# Designing a minibinder against a sunflower ankyrin repeat protein

The target is an ankyrin repeat-containing protein from Helianthus annuus, possibly just one domain of it: MKFKCVTIRVTIHTVSNQAAEGKNYTQYLPLYRAVVEGNMKSLQDILDKDPTAVRAIITGASETALIVASHKKNNKDIVKKLISLMSPQDMAMQDSFGRTAIFGAAAVGNVEALKMMVKKNPDLPHICDIYNHLPLHFAAYADQKDSVRYLLDATNVACLDEFKRLTLVQALISGGFYGEFIV

The starting design is a 91-residue minibinder: GPETREPEHTLALTDEQTARLRALLARLDEVSLLPPGARGRRVQRAKGNVFRHLRAIARTASPEDREVIRAQMRTVALVPDGKDEAQARLN

Co-folded model of the target and the binder:
Amino acid sequence: MKFKCVTIRVTIHTVSNQAAEGKNYTQYLPLYRAVVEGNMKSLQDILDKDPTAVRAIITGASETALIVASHKKNNKDIVKKLISLMSPQDMAMQDSFGRTAIFGAAAVGNVEALKMMVKKNPDLPHICDIYNHLPLHFAAYADQKDSVRYLLDATNVACLDEFKRLTLVQALISGGFYGEFIV
Amino acid sequence: GPETREPEHTLALTDEQTARLRALLARLDEVSLLPPGARGRRVQRAKGNVFRHLRAIARTASPEDREVIRAQMRTVALVPDGKDEAQARLN
Repeated sequence: MKFKCVTIRVTIHTVSNQAAEGKNYTQYLPLYRAVVEGNMKSLQDILDKDPTAVRAIITGASETALIVASHKKNNKDIVKKLISLMSPQDMAMQDSFGRTAIFGAAAVGNVEALKMMVKKNPDLPHICDIYNHLPLHFAAYADQKDSVRYLLDATNVACLDEFKRLTLVQALISGGFYGEFIV
Repeated sequence: GPETREPEHTLALTDEQTARLRALLARLDEVSLLPPGARGRRVQRAKGNVFRHLRAIARTASPEDREVIRAQMRTVALVPDGKDEAQARLN
């Protein structure tokens, strides 16, 4: 039996320092609660009184209401409502990891939200996070076949840099997608 | 500000042990990037696979390498998987 001395690193992902800058988001706790609980009446009442809250940062991770809503697969009515109220530019707002709301929709398999988001802002599939990953990477990491299928069509894969192409191929292979998709 | 650095672990491993450990850690890294709604059970499963492989390595490891393995297990345990959030809610 042959042995080699190998150095192994374990990565722990940390939140950006902006979450520690003392941002006060407690005024948005009712909006956060409405989103998490799926309470459409409360959401509508809040946004009627303060329409600018739709683009507010409401968590310590620099998340908008849409980013928070997109993390849950069963939050579809809230997600649809928020998308309807947001501009293309609002849709491109990024959390502390550089992620837009479409990353969450990709990872949880909400393909209806993916389509609505891309229709409103076709650039969203190409906005990467701080690790240089795309929404398509997240769909692959989460083994979301329908998200991967849609995002392959919505992402200009031929124009991706080598890092994104290699990491995407690795993610697709690890998820078992290589026999089902044209890359 | 200064960032927390992961501890480095040097182990005497076979090529097969190294390849499997690297694959398991890469999978843990992939699923750890996911948002809360997609992450929890995938991270828990990936951590479990790392722990099982490290315990298997530890069975035949030197005393020095067993201590390195324990340190690596402690670092892997720190990867957020939803248990820490539940405990924070209780506090």

The site has two parts. The target's N-terminal strand, K4 to S16, pairs with a binder strand, while binder helices cover its I8 and V10. Nearby, the end of the binder's first helix and the following loop meet a largely hydrophobic patch of target A107, F138, Y141 and A142, bordered by D143.

All structures and outcomes here are computed predictions, with nothing measured in an assay. Each mutant is compared with the parent sequence, meaning the best design so far.

## Along the target's strand

The first mutant combines H9F and G82E, and the modelled interface improves greatly. Binder F9 keeps the histidine's backbone hydrogen bond to target I8 and adds packing on target V10, a natural partner for a nonpolar ring. The binder's N-terminus also gains a backbone bond to target T14. Position 82 has no stable contact before or after, so F9 is the likelier cause, though neither change is tested alone. Both carry forward.

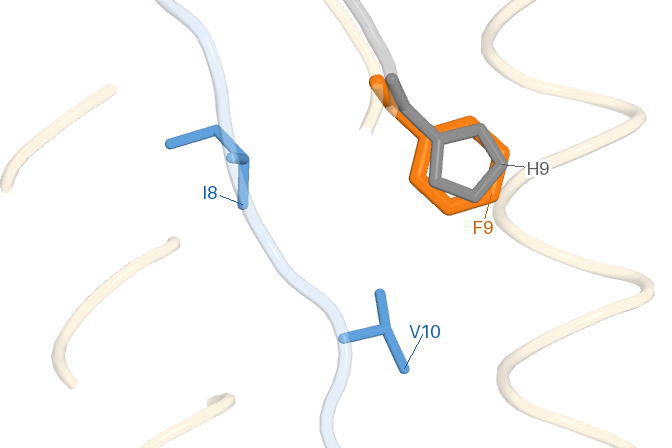
H9F beside target I8 and V10, with the old side chain gray, the new one orange and target residues blue. Dashes in these pictures mark polar contacts in a single prediction; a bond that most other predictions lack is treated as absent in the text.

D29E is expected to help. The aspartate already packs on target T11 and hydrogen bonds to target H13. Glutamate preserves both and also packs against H13, probably thanks to its extra methylene. This mutant becomes the parent sequence.

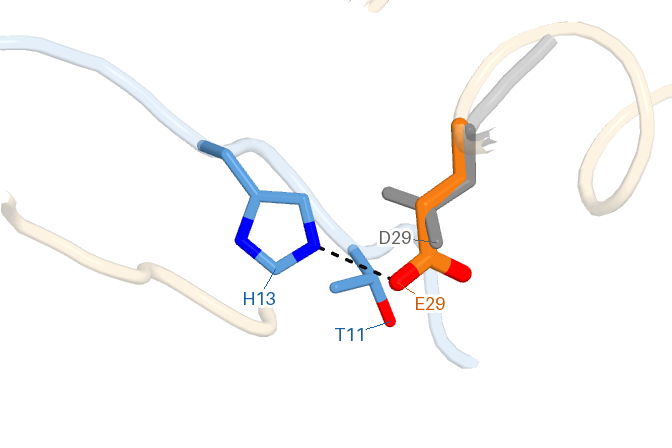
D29E with target T11 and H13.

With E8D, the modelled interface deteriorates sharply. The shorter acid retains the salt bridge to target R9 but stops packing against that residue, and the binder's N-terminus loses backbone bonds to target T14 and S16. Charge alone seems insufficient here, and aspartate is also a poorer strand former. E8 stays.

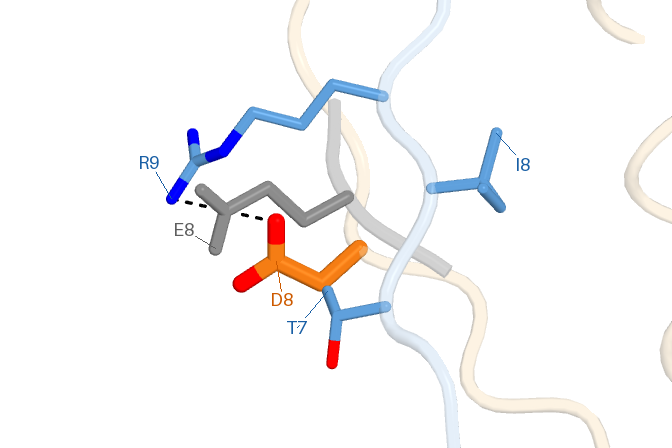
E8D with target T7, I8 and R9.

Pairing E6T with R22G is expected to hurt badly. Binder T6 still touches target R9 but gives up the glutamate's packing and hydrogen bond with target T11. Glycine at 22 loses the arginine's bond to the backbone of target T7 and its packing on target I8, and may loosen the helix too. Either change could be responsible, and neither is kept.

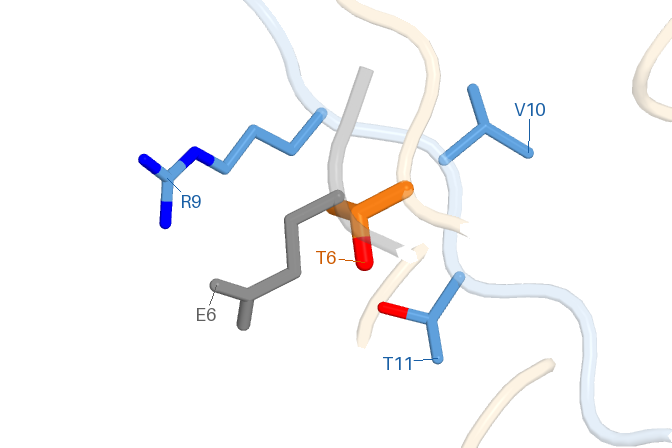
E6T with target R9, V10 and T11.

P7V leaves the modelled interface about as good as before. Both residues make a backbone hydrogen bond to target V10, which apparently does not require the proline ring. Contacts elsewhere come and go, and the parent sequence keeps P7.

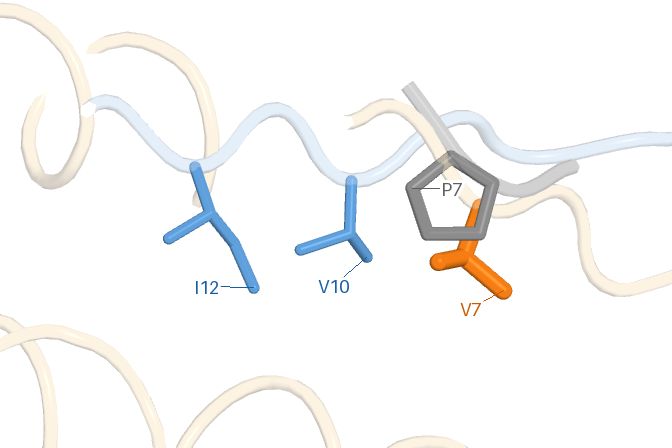
P7V with target V10 and I12.

When E6I and E8N arrive together, the modelled interface deteriorates substantially. Binder I6 turns from target R9 and T11 toward the hydrophobic V10 and I12. Neutral N8 still touches target R9, but loses the salt bridge and the packing on target T7. The new nonpolar contacts may not repay the lost polar ones, and the pair is dropped.

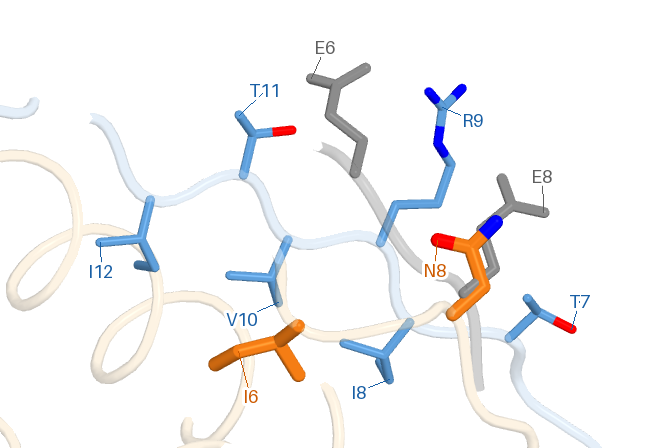
E8N and E6I with target residues T7 through I12.

## The edge of the helical patch

R27Y is expected to hurt considerably. The binder's arginine hydrogen bonds to the backbone of target Y141 and forms a salt bridge with target D143, whereas tyrosine finds no lasting contact. Binder R42 loses its own bridge to D143 as well. This acidic edge seems to call for a long, positive side chain, so R27 remains.

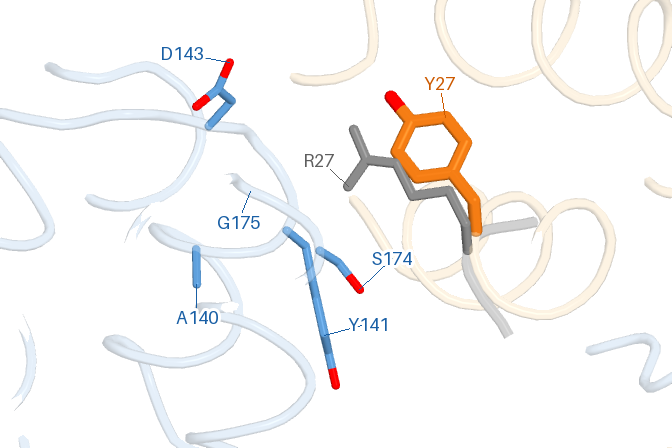
R27Y with target A140, Y141, D143, S174 and G175.

## The paired strands

F9E with T18M makes the modelled interface deteriorate severely. The binder shifts, and position 9 loses its backbone bond to target I8 and its packing on V10, merely grazing target C5. Binder 18, once lightly touching target V6 and I8, now rests on target F3. A charge in this hydrophobic spot is a plausible culprit, but the bulkier methionine may contribute. Both are discarded.

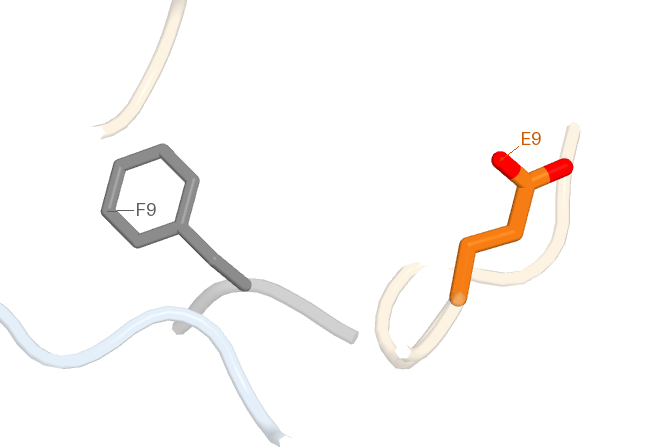
F9E, with the old binder laid onto the new pose and no target residue close enough to draw.

L11R, too, is expected to hurt a great deal. The leucine's backbone pairs with target V6, but with arginine the binder moves and this position only brushes target F3. Although the lost bond belongs to the backbone, a long, charged side chain may be hard to accommodate in that strand register. L11 is retained.

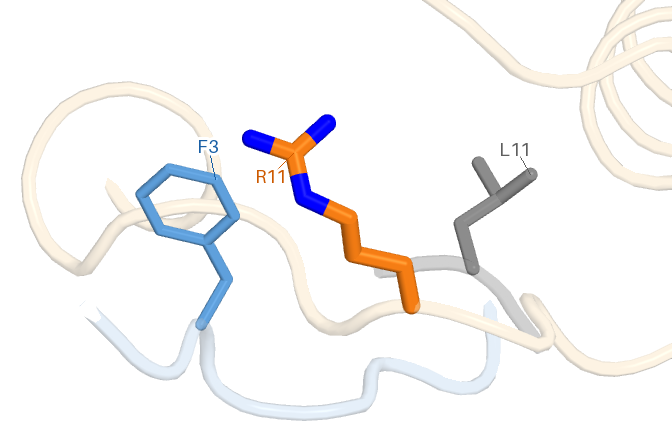
L11R near target F3, with the old binder laid onto the new pose.

## The aromatic patch

L33I is expected to make little difference. Isoleucine keeps the leucine's packing on target H13 and F138, trades target Y131 for Y141, and adds a hydrogen bond from its backbone to target R99. Similar size and hydrophobicity probably make this an even exchange, and the parent sequence stands.

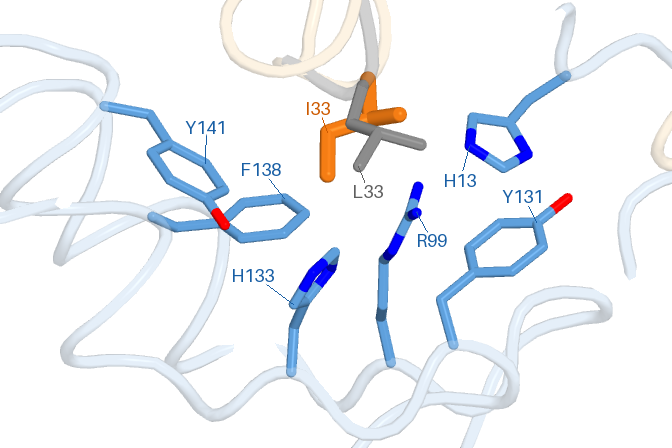
L33I among target H13, R99, Y131, H133, F138 and Y141.

For D15E plus L34E, the modelled interface deteriorates drastically. In the parent sequence, binder D15 forms a salt bridge with target K4, and L34 nestles against target F138, Y141 and A142. The mutant cannot be placed reliably, so its contacts are unknown. Putting an acid on that nonpolar surface looks more disruptive than lengthening D15, but the two effects cannot be separated. Neither change survives.

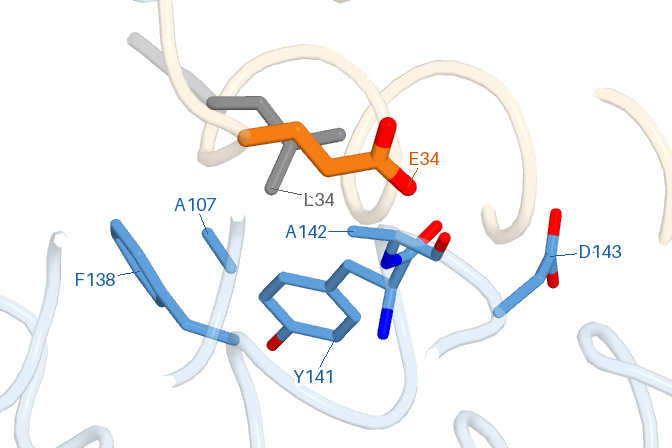
L34E laid onto the earlier design's pose, with target A107, F138, Y141, A142 and D143.

## Helices over the strand

R22H with T75I is expected to hurt substantially. Binder H22 still packs on target I8 but no longer bonds to the backbone of target T7. I75 covers target V10 and I12 just as threonine does. The missing hydrogen bond is a reasonable suspect, though T75I is not cleared, and the pair is rejected.

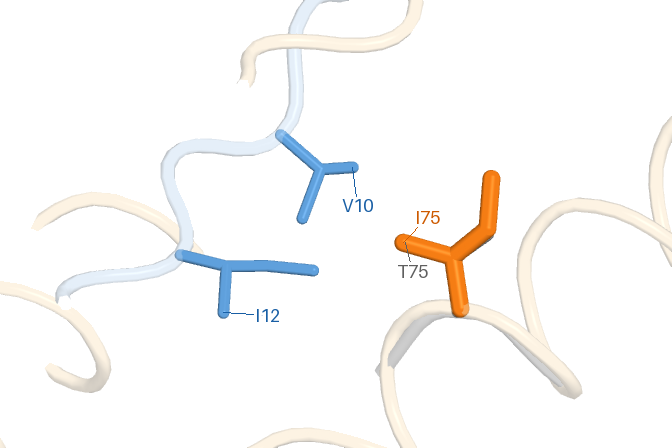
T75I with target V10 and I12.

The modelled interface also deteriorates markedly with D15A and R22F. Alanine cannot make the salt bridge to target K4, and phenylalanine holds neither of the arginine's contacts with target T7 and I8. The binder's N-terminus also loses its bonds to target S16. The parent sequence is unchanged.

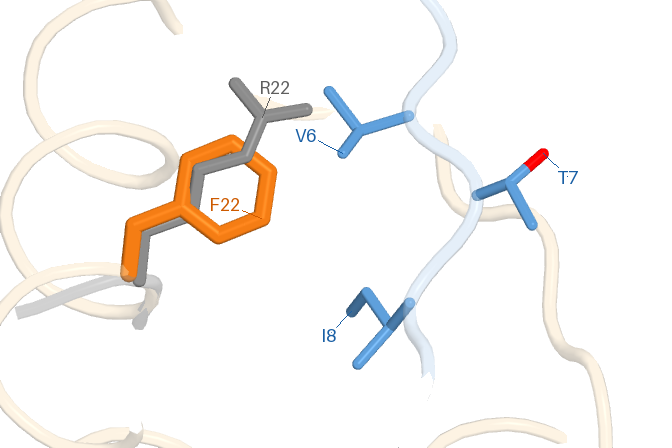
R22F, from the double mutant, with target V6, T7 and I8.

R22F alone is expected to hurt heavily. Here the ring does pack on target I8, but it cannot donate a hydrogen bond to the backbone of target T7. Glycine, histidine and phenylalanine all lose that bond, suggesting that arginine's reach and polar tip matter. R22 stays, and the cost of D15A remains unresolved.

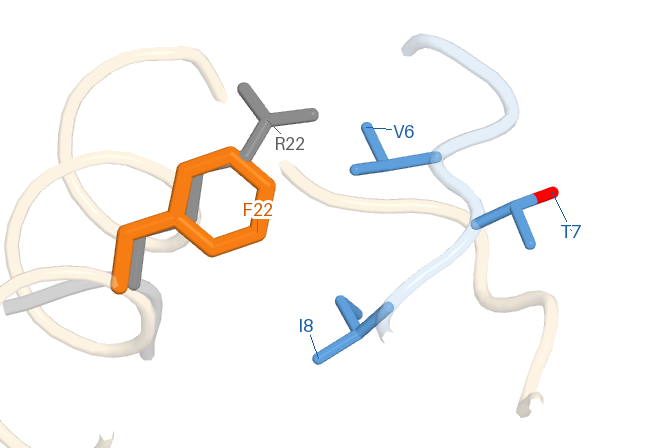
The single change R22F with target V6, T7 and I8.

## The patch and the ends of the paired strands

With L34W, the modelled interface deteriorates dramatically. Leucine fits against target F138, Y141 and A142, while the tryptophan mutant yields no trustworthy placement. Hydrophobicity is evidently not enough, and the large indole may simply lack room. L34 is kept.

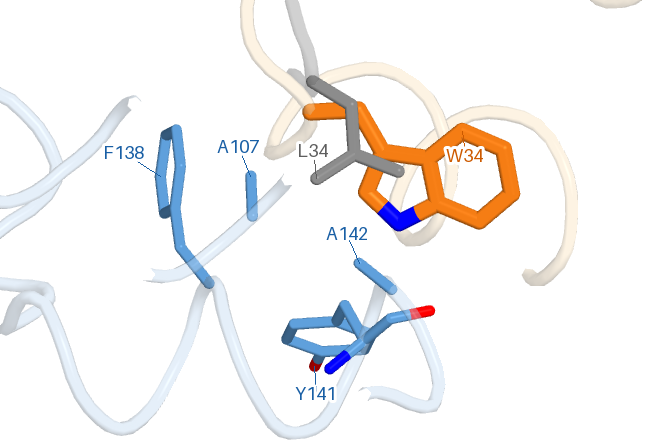
L34W with target A107, F138, Y141 and A142.

G1M together with L33F is expected to hurt a lot. Binder F33 keeps the leucine's partners, adds target H133 and Y141, and bonds through its backbone to target R99. Meanwhile, position 1 loses its hydrogen bonds to target S16, and binder P35 leaves target A107. A frayed strand end or a crowded patch could outweigh the added contacts, and neither change is adopted.

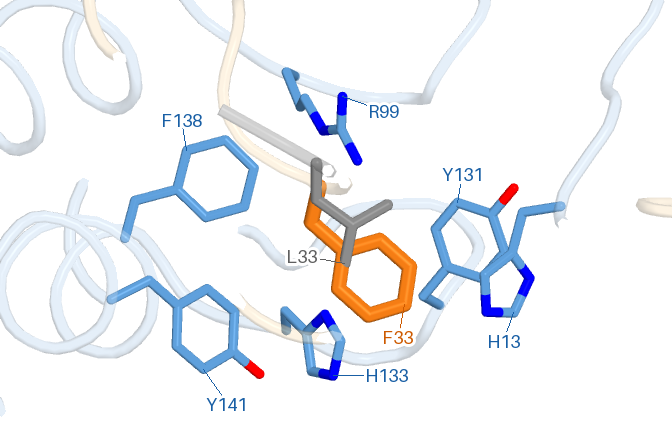
L33F among target H13, R99, Y131, H133, F138 and Y141.

Combining L13V and L25P, the modelled interface deteriorates steeply. In the parent sequence, binder L13 pairs with the backbone of target K4 and packs on target V6 and I8, while L25 covers target V10. No dependable pose emerges for the mutant. Proline may break the helix and valine may be too short, but neither is isolated, and both are set aside.

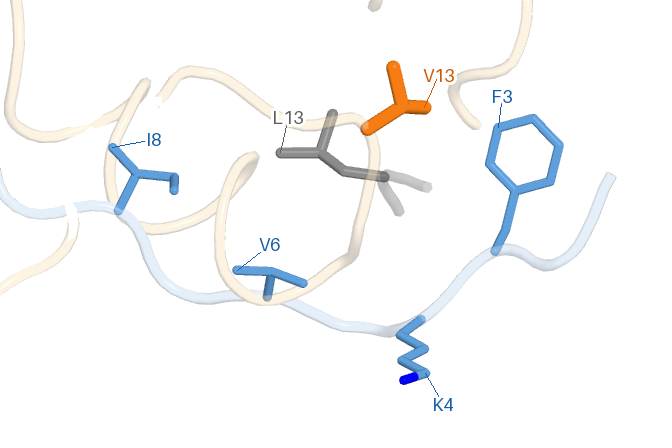
L13V laid onto the earlier design's pose, with target F3, K4, V6 and I8.

## What this target wants

The best design carries H9F, D29E and G82E. Its modelled interface is confidently predicted and greatly improved over the start: GPETREPEFTLALTDEQTARLRALLARLEEVSLLPPGARGRRVQRAKGNVFRHLRAIARTASPEDREVIRAQMRTVALVPDEKDEAQARLN

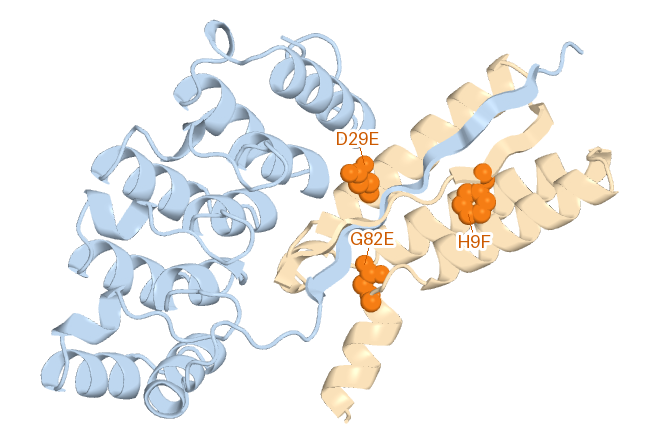
The whole final complex, with the target pale blue, the binder pale orange and side chains that differ from the start as orange spheres.

The predictions favor backbone pairing along the target's strand from K4 to S16, extending to the binder's G1. The hydrophobic V6, I8 and V10 of that strand are covered by binder F9, L13, L21 and L25, with L11 apparently helping to hold the register. Its polar residues suit long acids: binder E8 for target R9, and E29 for target H13. Binder E6 and D15 also make polar contacts, but are never changed alone.

At the helical patch, the predictions favor medium-sized hydrophobic side chains: leucine at binder 34, and leucine or isoleucine at 33. They also favor arginine at binder 22 and 27, reaching the target's backbone at T7 and Y141, with R27 also meeting the charge of target D143.

The changes to avoid, by these predictions, are shortening E8, replacing either arginine with an aromatic ring, putting arginine at 11 and putting tryptophan at 34. Acids at 9 or 34 and proline at 25 also look risky, although that evidence comes only from paired changes.